# Side-chain replacements in a minibinder against peptide deformylase

Target, bacterial peptide deformylase: MGLLKVARMGHPVLVAKAAEVSPEDLAGDRIQRLIDDMIDTMRDERGVGLAAPQVHESLRLFVMDPGPTEEGDGEGGAANRPAVDPDSGLRVLVDPVLTPRGGDRLQLWEGCLSIPGIRGLTERHAAVEVRYLDRNGREQHEVFEDFPAAVVQHENDHLDGLFFFSRMPDLTRIAFDDELARHGSLDEDEGELPDAGSPAAGENSPAG

Starting binder, 66 residues: MLTVKEQFEKNGYEVINITDEAVFSDGIPLSRSILAEKDGKEYAAYVLYEADEIESLDDLYELEEI

Folding the sequences together gives this model.
């Protein structure tokens, strides 16, 4: 087990476009050990994702585990059923390519291991189709929805040198973690922060 | 199991706020934020977004003095 140091915002590796992983490198011991160490690092943090640039490796590779899903419980499982395999949510994604599915959006307060202490209100696609290689170099094709979709988009942005700031429609919606915990969202006071759009923003506004 | 608020109170905390907003990072899962006080000190923590009840404060993420 090797715990890796997490790069922090300001390090050049986090703003670079990462390189694809060659099949030879992926099959080699260095990348396979890196993958194991990334999984261990993510789990030691009790996190849900970790991209290679966040551990100083400028490679198009990330790991994620947003938690058990119905897919991890087998076909047709109900939401919130215990997973048969506790690792059913774990993914290793190499050279991923994301395509948005549908028009639905999520708004979430995102943070990042590389930017401790703050969160920003982002807008993400509620569903994405992802083509990627698993750690054994086999082609995978998945649709992620809801929280897993937000996670996979977050980690993929690191491969392009982007932080969640790039996904914030309004850069004033940023907060220290403790201030957010104390006061909640500013939207609770509609009179002080009028939203010209519908309160159901993130969907098409009903045209009356 | 007890509600999040009841677990905090059982352990000597006063809950100041539990937010409705969904938060996450690559370092924590989809959660709600908690602000609590004990012995004149403030603490922040996170609970899984869908959890109404927990078995103990060990089910929380990042319960720390702020």
């Amino acid at each position: 087990m090797g715990l890796l140091k997490v790069a922090r915002m300001g390090h050049p590796v986090l703003v670079a476009k990462a390189a694809e992983v060659s099949p030879e490198d992926l099959a080699g011991d260095r990348i396979q050990r890196l993958i194991d160490d990334m999984i261990d690092t993510m789990r030691d943090e009790r996190g849900v994702g970790l991209a290679a640039p966040q551990v100083h490796e400028s490679l198009r590779l990330f790991v994620m585990d947003p938690g058990p899903t119905e897919e991890g419980d087998g076909e047709g499982g109900a939401a919130n059923r215990p997973a048969v395999d506790p690792d059913s949510g774990l993914r290793v994604l190499v050279d991923p390519v994301l395509t948005p599915r549908g028009g639905d959006r999520l708004q979430l307060w995102e943070g990042c291991l590389s930017i401790p202490g703050i969160r920003g209100l982002t807008e993400r696609h509620a569903a994405v189709e992802v083509r990627y290689l698993d750690r054994n170099g086999r082609e995978q094709h998945e649709v992620f929805e809801d929280f897993p979709a937000a996670v996979v988009q977050h980690e993929n942005d690191h491969l392009d040198g982007l932080f969640f700031f790039s996904r914030m429609p309004d850069l004033t919606r940023i907060a220290f973690d403790d201030e957010l915990a104390r006061h909640g969202s500013l939207d609770e006071d509609e009179g002080e922060l009028p939203d010209a759009g519908s309160p159901a923003a993130g969907e098409n506004s009903p045209a009356g | 199991m007890l509600t999040v608020k009841e677990q905090f109170e059982k352990n000597g905390y006063e809950v100041i706020n539990i937010t409705d907003e969904a938060v996450f990072s690559d370092g924590i899962p989809l959660s709600r934020s908690i602000l609590a006080e004990k012995d004149g000190k403030e603490y922040a923590a996170y609970v899984l977004y869908e959890a109404d009840e927990i078995e103990s404060l060990d089910d929380l993420y990042e319960l720390e003095e702020i």

The site has three main parts. The binder's loop from Glu21 to Asp26 runs along the target strand containing Trp109, beside a hydrophobic patch formed by Leu108, Phe147, Ala150 and Val151. The same loop reaches a polar pocket around target Gln54 and His154. The binder's strands meet a target helix bearing Asp178, Ala181 and Arg182.

All structures and changes in binding described here are computed predictions, unconfirmed by measurement. Each variant is made from, and compared with, the best design so far, called the incumbent.

## Leu60Glu

Leu60Glu is predicted to be damaging. Binder Leu60, in a loop, hydrogen-bonds to target Arg46 through its backbone, as glutamate could in principle also do. The variant cannot be placed reliably on the target, and the contacts do not explain why.

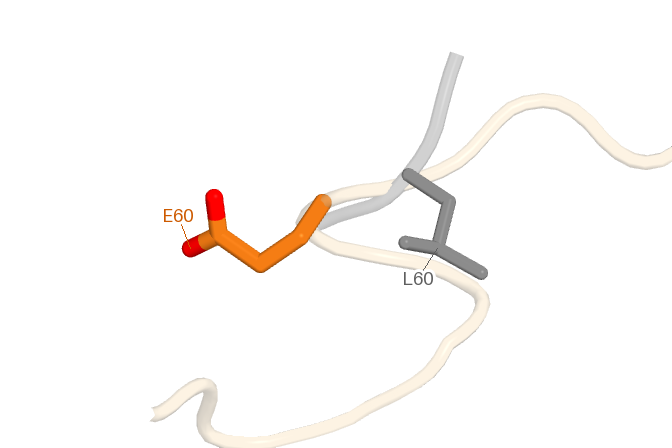
Leu60Glu overlaid on the incumbent's pose, with the old side chain gray and the new one orange; target residues, blue in other close-ups, are too distant to appear. These views use one predicted model apiece and draw its polar contacts as dashes; the discussion ignores those that don't recur across predictions.

## Leu30Glu and Ser33Ala

The variant combining Leu30Glu and Ser33Ala is inferior by the score. In the incumbent, loop residue Leu30 rests against target Phe147, and Ser33, on the second strand, touches target Ala181. No dependable binding mode emerges for the variant. A carboxylate may suit the aromatic surface poorly, but either replacement could be responsible.

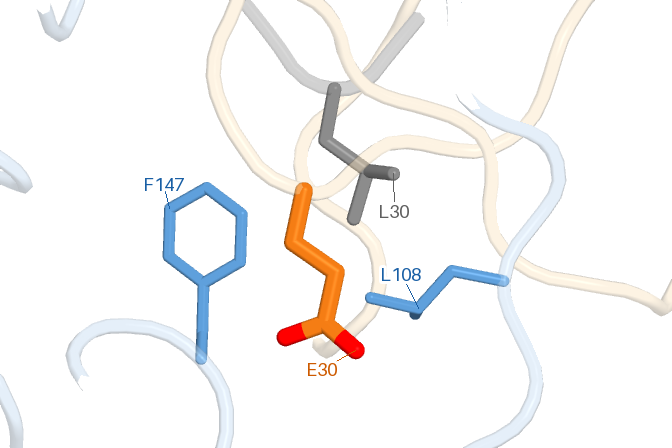
Leu30Glu beside target Leu108 and Phe147.

## Asn17Ile and Ala22Asp

Together, Asn17Ile and Ala22Asp are predicted to be severely damaging. Asn17, on the binder's first strand, hydrogen-bonds to the backbone of target Ala181 and Arg182, while binder Ala22 pairs backbone to backbone with target Trp109. Isoleucine has no polar side chain to make asparagine's bonds, and aspartate adds charge near a hydrophobic surface. Both are only possible causes, since the variant's placement is uncertain.

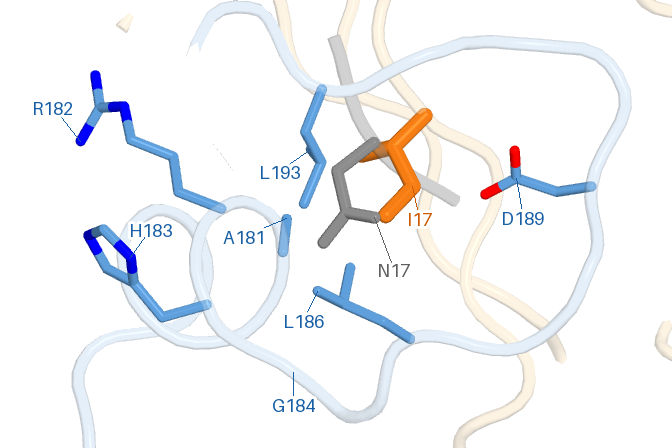
Asn17Ile with nearby target residues, including Ala181, Arg182, His183 and Gly184.

## Glu42Arg and Tyr61Asp

Glu42Arg with Tyr61Asp is far inferior by the score. Glu42, on the binder's third strand, forms a salt bridge with target Arg182, and binder loop residue Tyr61 lies against target Arg46. Arginine at 42 would turn attraction into repulsion, while aspartate at 61 removes a broad ring. The modelled complex is too uncertain to confirm either effect.

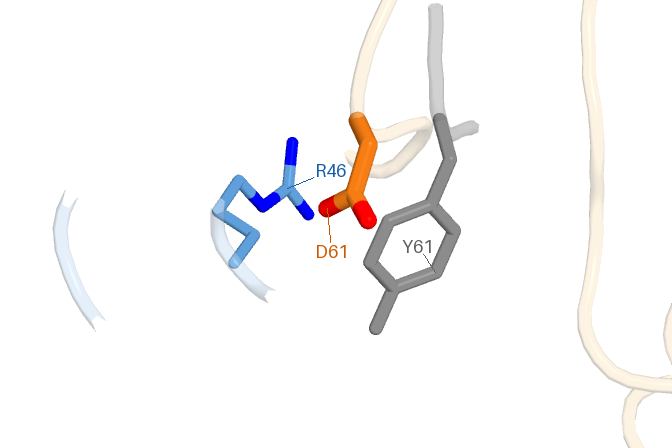
Tyr61Asp superimposed on the incumbent's pose, next to target Arg46.

## Asp26Tyr

The single replacement Asp26Tyr is predicted to be highly damaging. Binder Asp26 hydrogen-bonds to target Gln54, His154 and the Leu113 backbone, and its own backbone pairs with target Val48 and Gly49. Tyrosine would relieve the like-charge approach to target Glu155, yet the variant finds no convincing fit. Its ring is probably unable to reproduce this compact polar network.

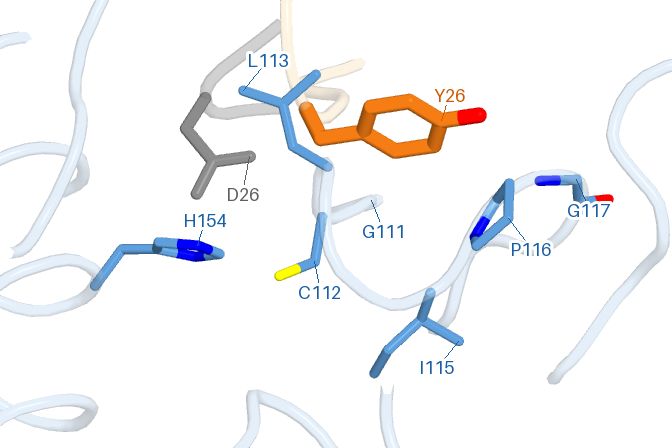
Asp26Tyr laid onto the incumbent's pose, among target residues including Gly111, Cys112, Leu113 and His154.

## Asn17Glu

Asn17Glu alone is far inferior by the score, and it leaves the binder's position unresolved. Asparagine's amide can donate hydrogen bonds to the backbone carbonyls of target Ala181 and Arg182. Glutamate, like the isoleucine tried earlier, cannot, which suggests that this position needs a donor.

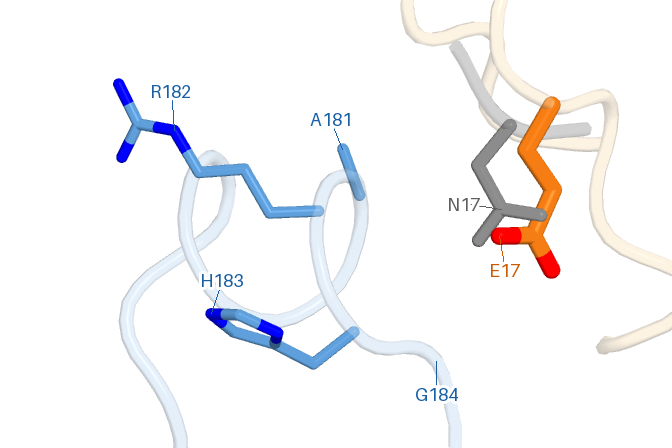
Asn17Glu alongside target Ala181, Arg182, His183 and Gly184.

## Leu35Ile and Ile66Tyr

Pairing Leu35Ile with Ile66Tyr is predicted to be damaging. On the binder's second strand, Ile35 keeps leucine's contacts with target Ala181 and Arg182. At the binder's C terminus, Ile66 only grazes target Asp178 and Arg182, whereas Tyr66 leans on the former and hydrogen-bonds to the latter.

Elsewhere, binder Asn17 gains packing against target Arg182 and binder Tyr46 a hydrogen bond to target Arg119, but binder Asp26 loses its backbone bond to target Gly49. That loss may outweigh the gains: added contacts do not guarantee a better design.

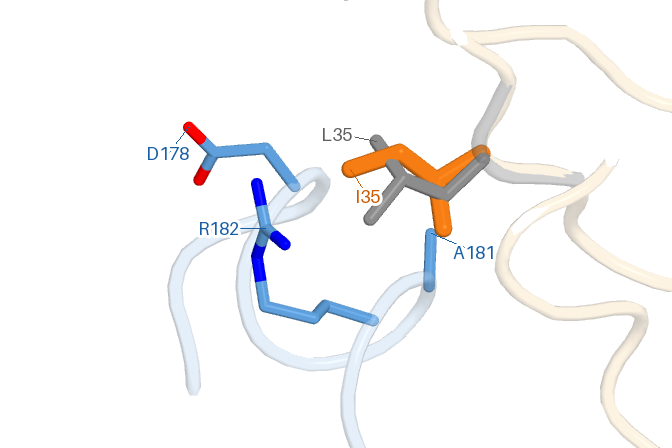
Leu35Ile near target Asp178, Ala181 and Arg182.

## Asp26Ser and Leu30Asn

By the score, Asp26Ser with Leu30Asn is greatly inferior. Serine is shorter than aspartate and uncharged, so it may fail to bridge target Gln54 and His154. Asparagine offers target Phe147 a polar amide in place of leucine's hydrocarbon. No trustworthy complex is obtained, and the two effects cannot be separated.

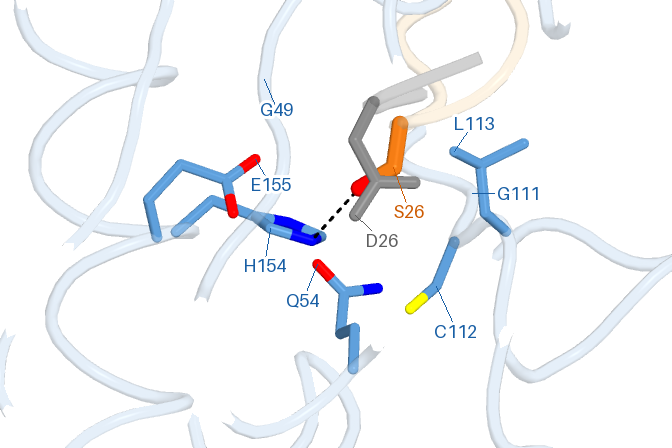
Asp26Ser with surrounding target residues, including Gln54, Leu113, His154 and Glu155.

## Asp26Thr and Tyr46Arg

Asp26Thr and Tyr46Arg are jointly predicted to be very damaging. Threonine lacks the carboxylate that occupies the polar pocket. Tyr46, on the binder's third strand, just brushes target Arg119 and Asp177, so arginine there could meet both repulsion and attraction. The variant's geometry is too doubtful to apportion blame, and the starting design remains the incumbent.

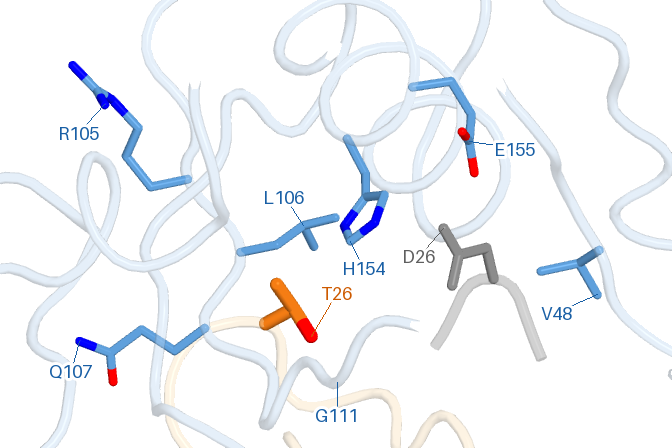
Asp26Thr overlaid on the incumbent's pose, with target residues including Val48, Gly111, His154 and Glu155.

## Ala22Arg

Ala22Arg is predicted to be advantageous. This binder loop position keeps its backbone pairing with target Trp109, while the longer side chain lies along target Leu108 and hydrogen-bonds to the backbone of target Gln107. Arginine seems to suit the strand because it combines a hydrocarbon stem with a hydrogen-donating tip. The variant becomes the incumbent, carrying Arg22 forward.

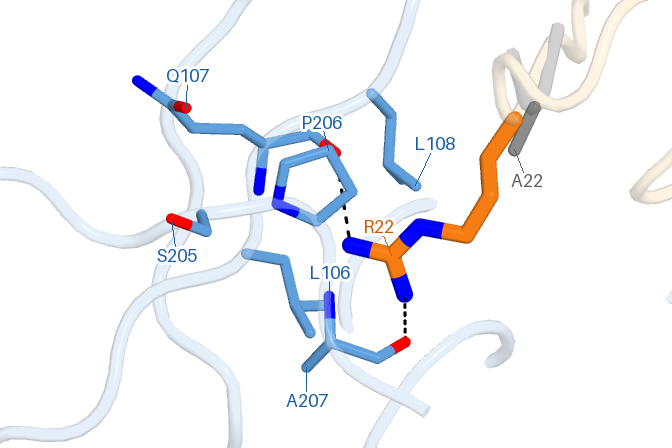
Ala22Arg with target residues including Leu106, Gln107 and Leu108.

## Leu35Trp and Tyr61Ala

The combination of Leu35Trp and Tyr61Ala is far inferior by the score. Tryptophan may be too bulky where binder Leu35 meets target Ala181 and Arg182, and alanine removes the ring that rests on target Arg46. With no well-defined binding mode for the variant, crowding and lost packing both remain plausible.

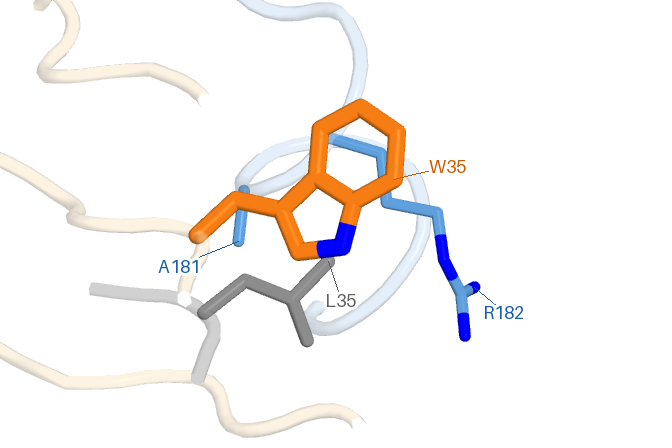
Leu35Trp next to target Ala181 and Arg182.

## Phe24Pro and Leu30Met

Phe24Pro with Leu30Met is predicted to be severely damaging. Binder Phe24 sets its ring into the hydrophobic patch, and its backbone hydrogen-bonds to target Trp109, Gly111 and Arg119. Proline has neither an aromatic ring nor a backbone NH, making it the likelier cause. Methionine is a milder change beside target Phe147, but it is not tested alone, and the variant has no reliable placement.

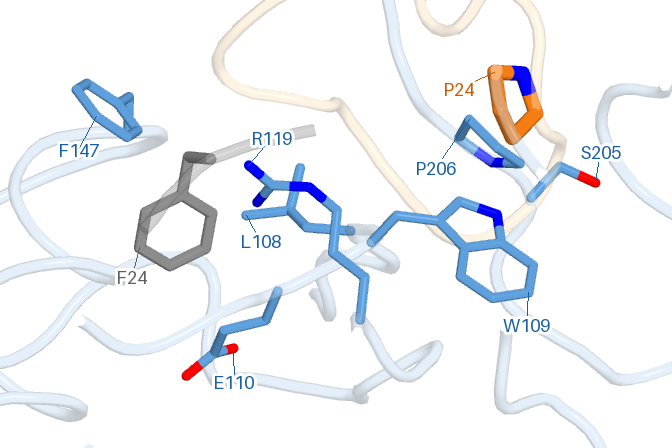
Phe24Pro superimposed on the incumbent's pose, with target residues including Leu108, Trp109, Glu110, Arg119 and Phe147.

## Asp26Glu and Leu30Arg

Introducing Asp26Glu and Leu30Arg gives a variant much inferior by the score. Binder Glu26 keeps the hydrogen bonds to target Gln54, His154 and Leu113 and adds one to His158. However, it loses the backbone bond to target Gly49 and presses against the like-charged Glu155. Binder Arg30 still touches target Phe147.

Nearby, binder Phe24 loses contact with target Ala150, while binder Thr19 reaches target Gly184. The longer acid may shift the loop, although a charge beside the hydrophobic patch could also be costly.

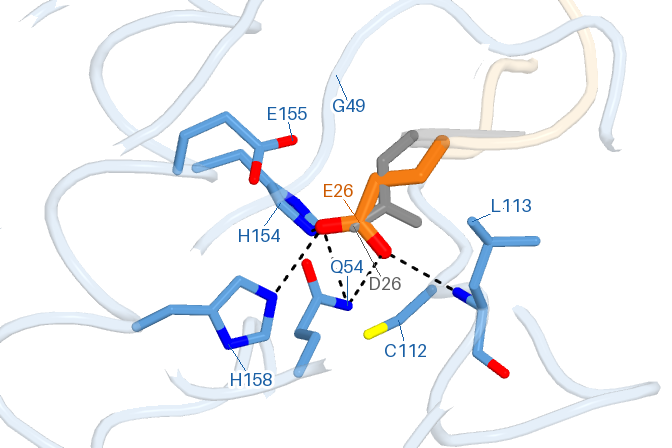
Asp26Glu among target residues including Gly49, Gln54, His154, Glu155 and His158.

## Leu30Pro

On its own, Leu30Pro is predicted to be highly damaging, and the binder no longer settles into a clear orientation. Proline may fall short of target Phe147, which leucine touches, or its constrained backbone may distort the loop. Position 30 is thus sensitive in its own right, though proline says little about gentler replacements.

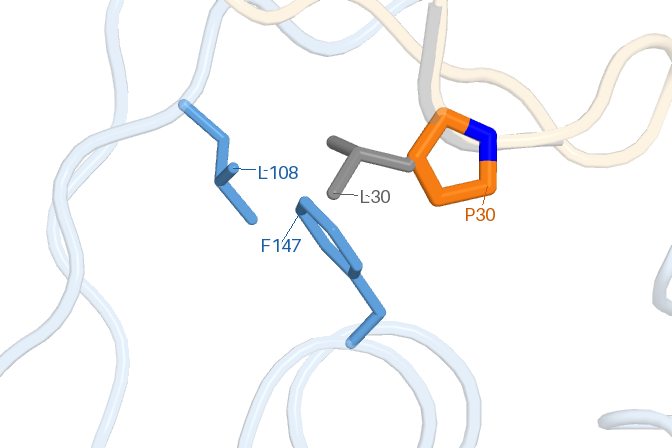
Leu30Pro near target Leu108 and Phe147.

## Tyr46Phe and Ile66Val

Tyr46Phe with Ile66Val is superior by the score. Binder Phe46 packs against target Arg119 and Asp177, which tyrosine only skims, and Val66 keeps the contact that Ile66 makes with target Asp178 in the incumbent. Binder Ser25 also gains contact with target Cys112, although binder Glu62 approaches the like-charged target Asp177.

Removing the hydroxyl may let the ring sit closer, but neither replacement is isolated. Both join Arg22 in the new incumbent.

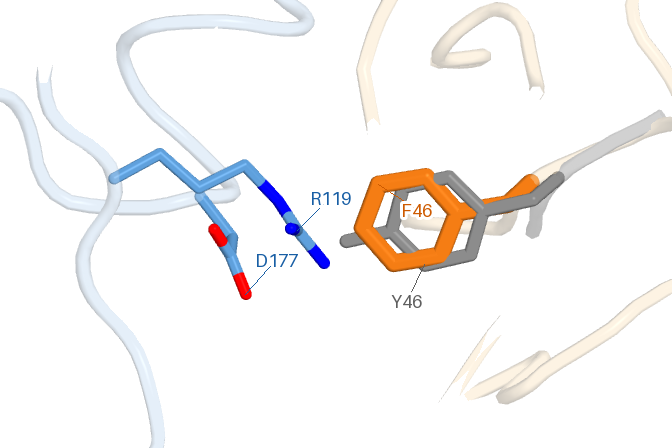
Tyr46Phe beside target Arg119 and Asp177.

## Arg22Glu and Leu30Val

Made together, Arg22Glu and Leu30Val are predicted to be very damaging. Binder Glu22 retains the packing with target Leu108 and the backbone pairing with Trp109, but loses the hydrogen bond to the Gln107 backbone, presumably because a carboxylate cannot donate it. Binder Val30 still touches target Phe147, while binder Ser25 parts from target Cys112. The shorter valine may share responsibility, and the incumbent keeps Arg22 and Leu30.

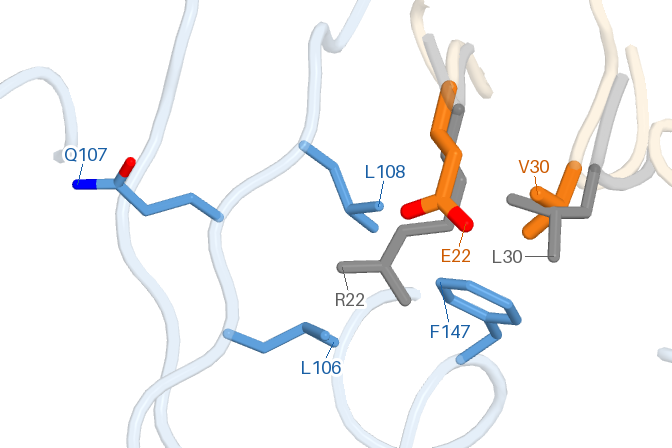
Arg22Glu and Leu30Val with target Leu106, Gln107, Leu108 and Phe147.

## Phe24Trp and Ala44Thr

The variant with Phe24Trp and Ala44Thr is superior by the score. Binder Trp24 preserves phenylalanine's packing and backbone bonds and extends to target Val48 and His154. On the binder's third strand, Thr44 meets target Asp178, where alanine makes no consistent contact. Binder Leu30 also gains contact with target Leu108.

Both larger side chains plausibly fill unused space, so neither can take sole credit. Both are retained.

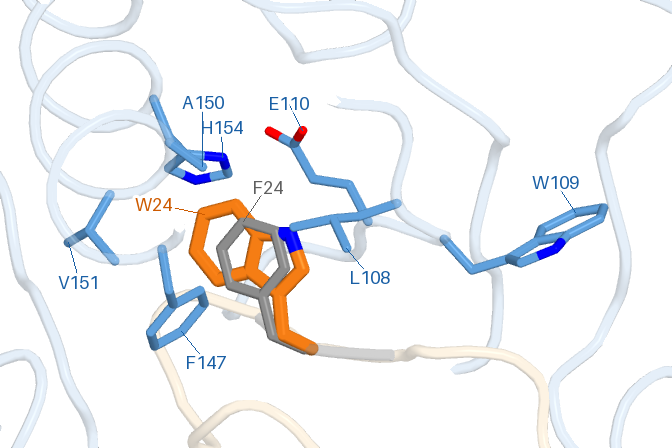
Phe24Trp among target Leu108, Trp109, Glu110, Phe147, Ala150, Val151 and His154.

## The resulting design

The best design overall carries Ala22Arg, Phe24Trp, Ala44Thr, Tyr46Phe and Ile66Val. It is far superior to the starting binder by the score, and its interface is predicted with confidence.

Final binder: MLTVKEQFEKNGYEVINITDERVWSDGIPLSRSILAEKDGKEYTAFVLYEADEIESLDDLYELEEV

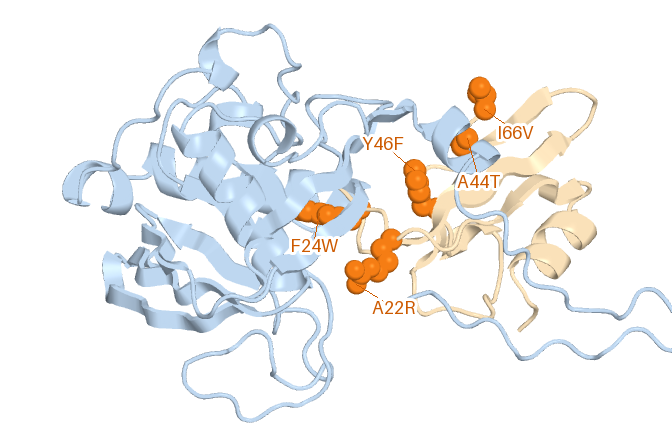
The whole final complex, with the target pale blue, the binder pale orange and the side chains that differ from the start shown as orange spheres.

## What this target wants from a binder

The predictions favor a binder loop that pairs its backbone with the target and presents three kinds of side chain. Position 22 suits a long hydrogen-bond donor, arginine, reaching past target Leu108 to the Gln107 backbone. Position 24 suits a large aromatic ring in the hydrophobic patch. Position 26 favors aspartate in the polar pocket: every variant replacing it fares far worse, even with glutamate, though only tyrosine is tested alone.

Around this core, the models favor an amide at binder position 17 for the backbone of target Ala181 and Arg182, and leucines at binder positions 30 and 60. Paired replacements give less direct support to binder Leu35, Thr44, Phe46 and Val66 for packing around the target helix and Arg119, to Glu42 opposite target Arg182, and to Tyr61 against target Arg46.

The predictions argue against proline at binder positions 24 and 30, acids at 17 and 22 where the target backbone appears to need a donor, polar or charged groups beside target Phe147, and reversing the charge that faces target Arg182. New peripheral contacts appear to be a poor trade when the central loop loses a backbone hydrogen bond.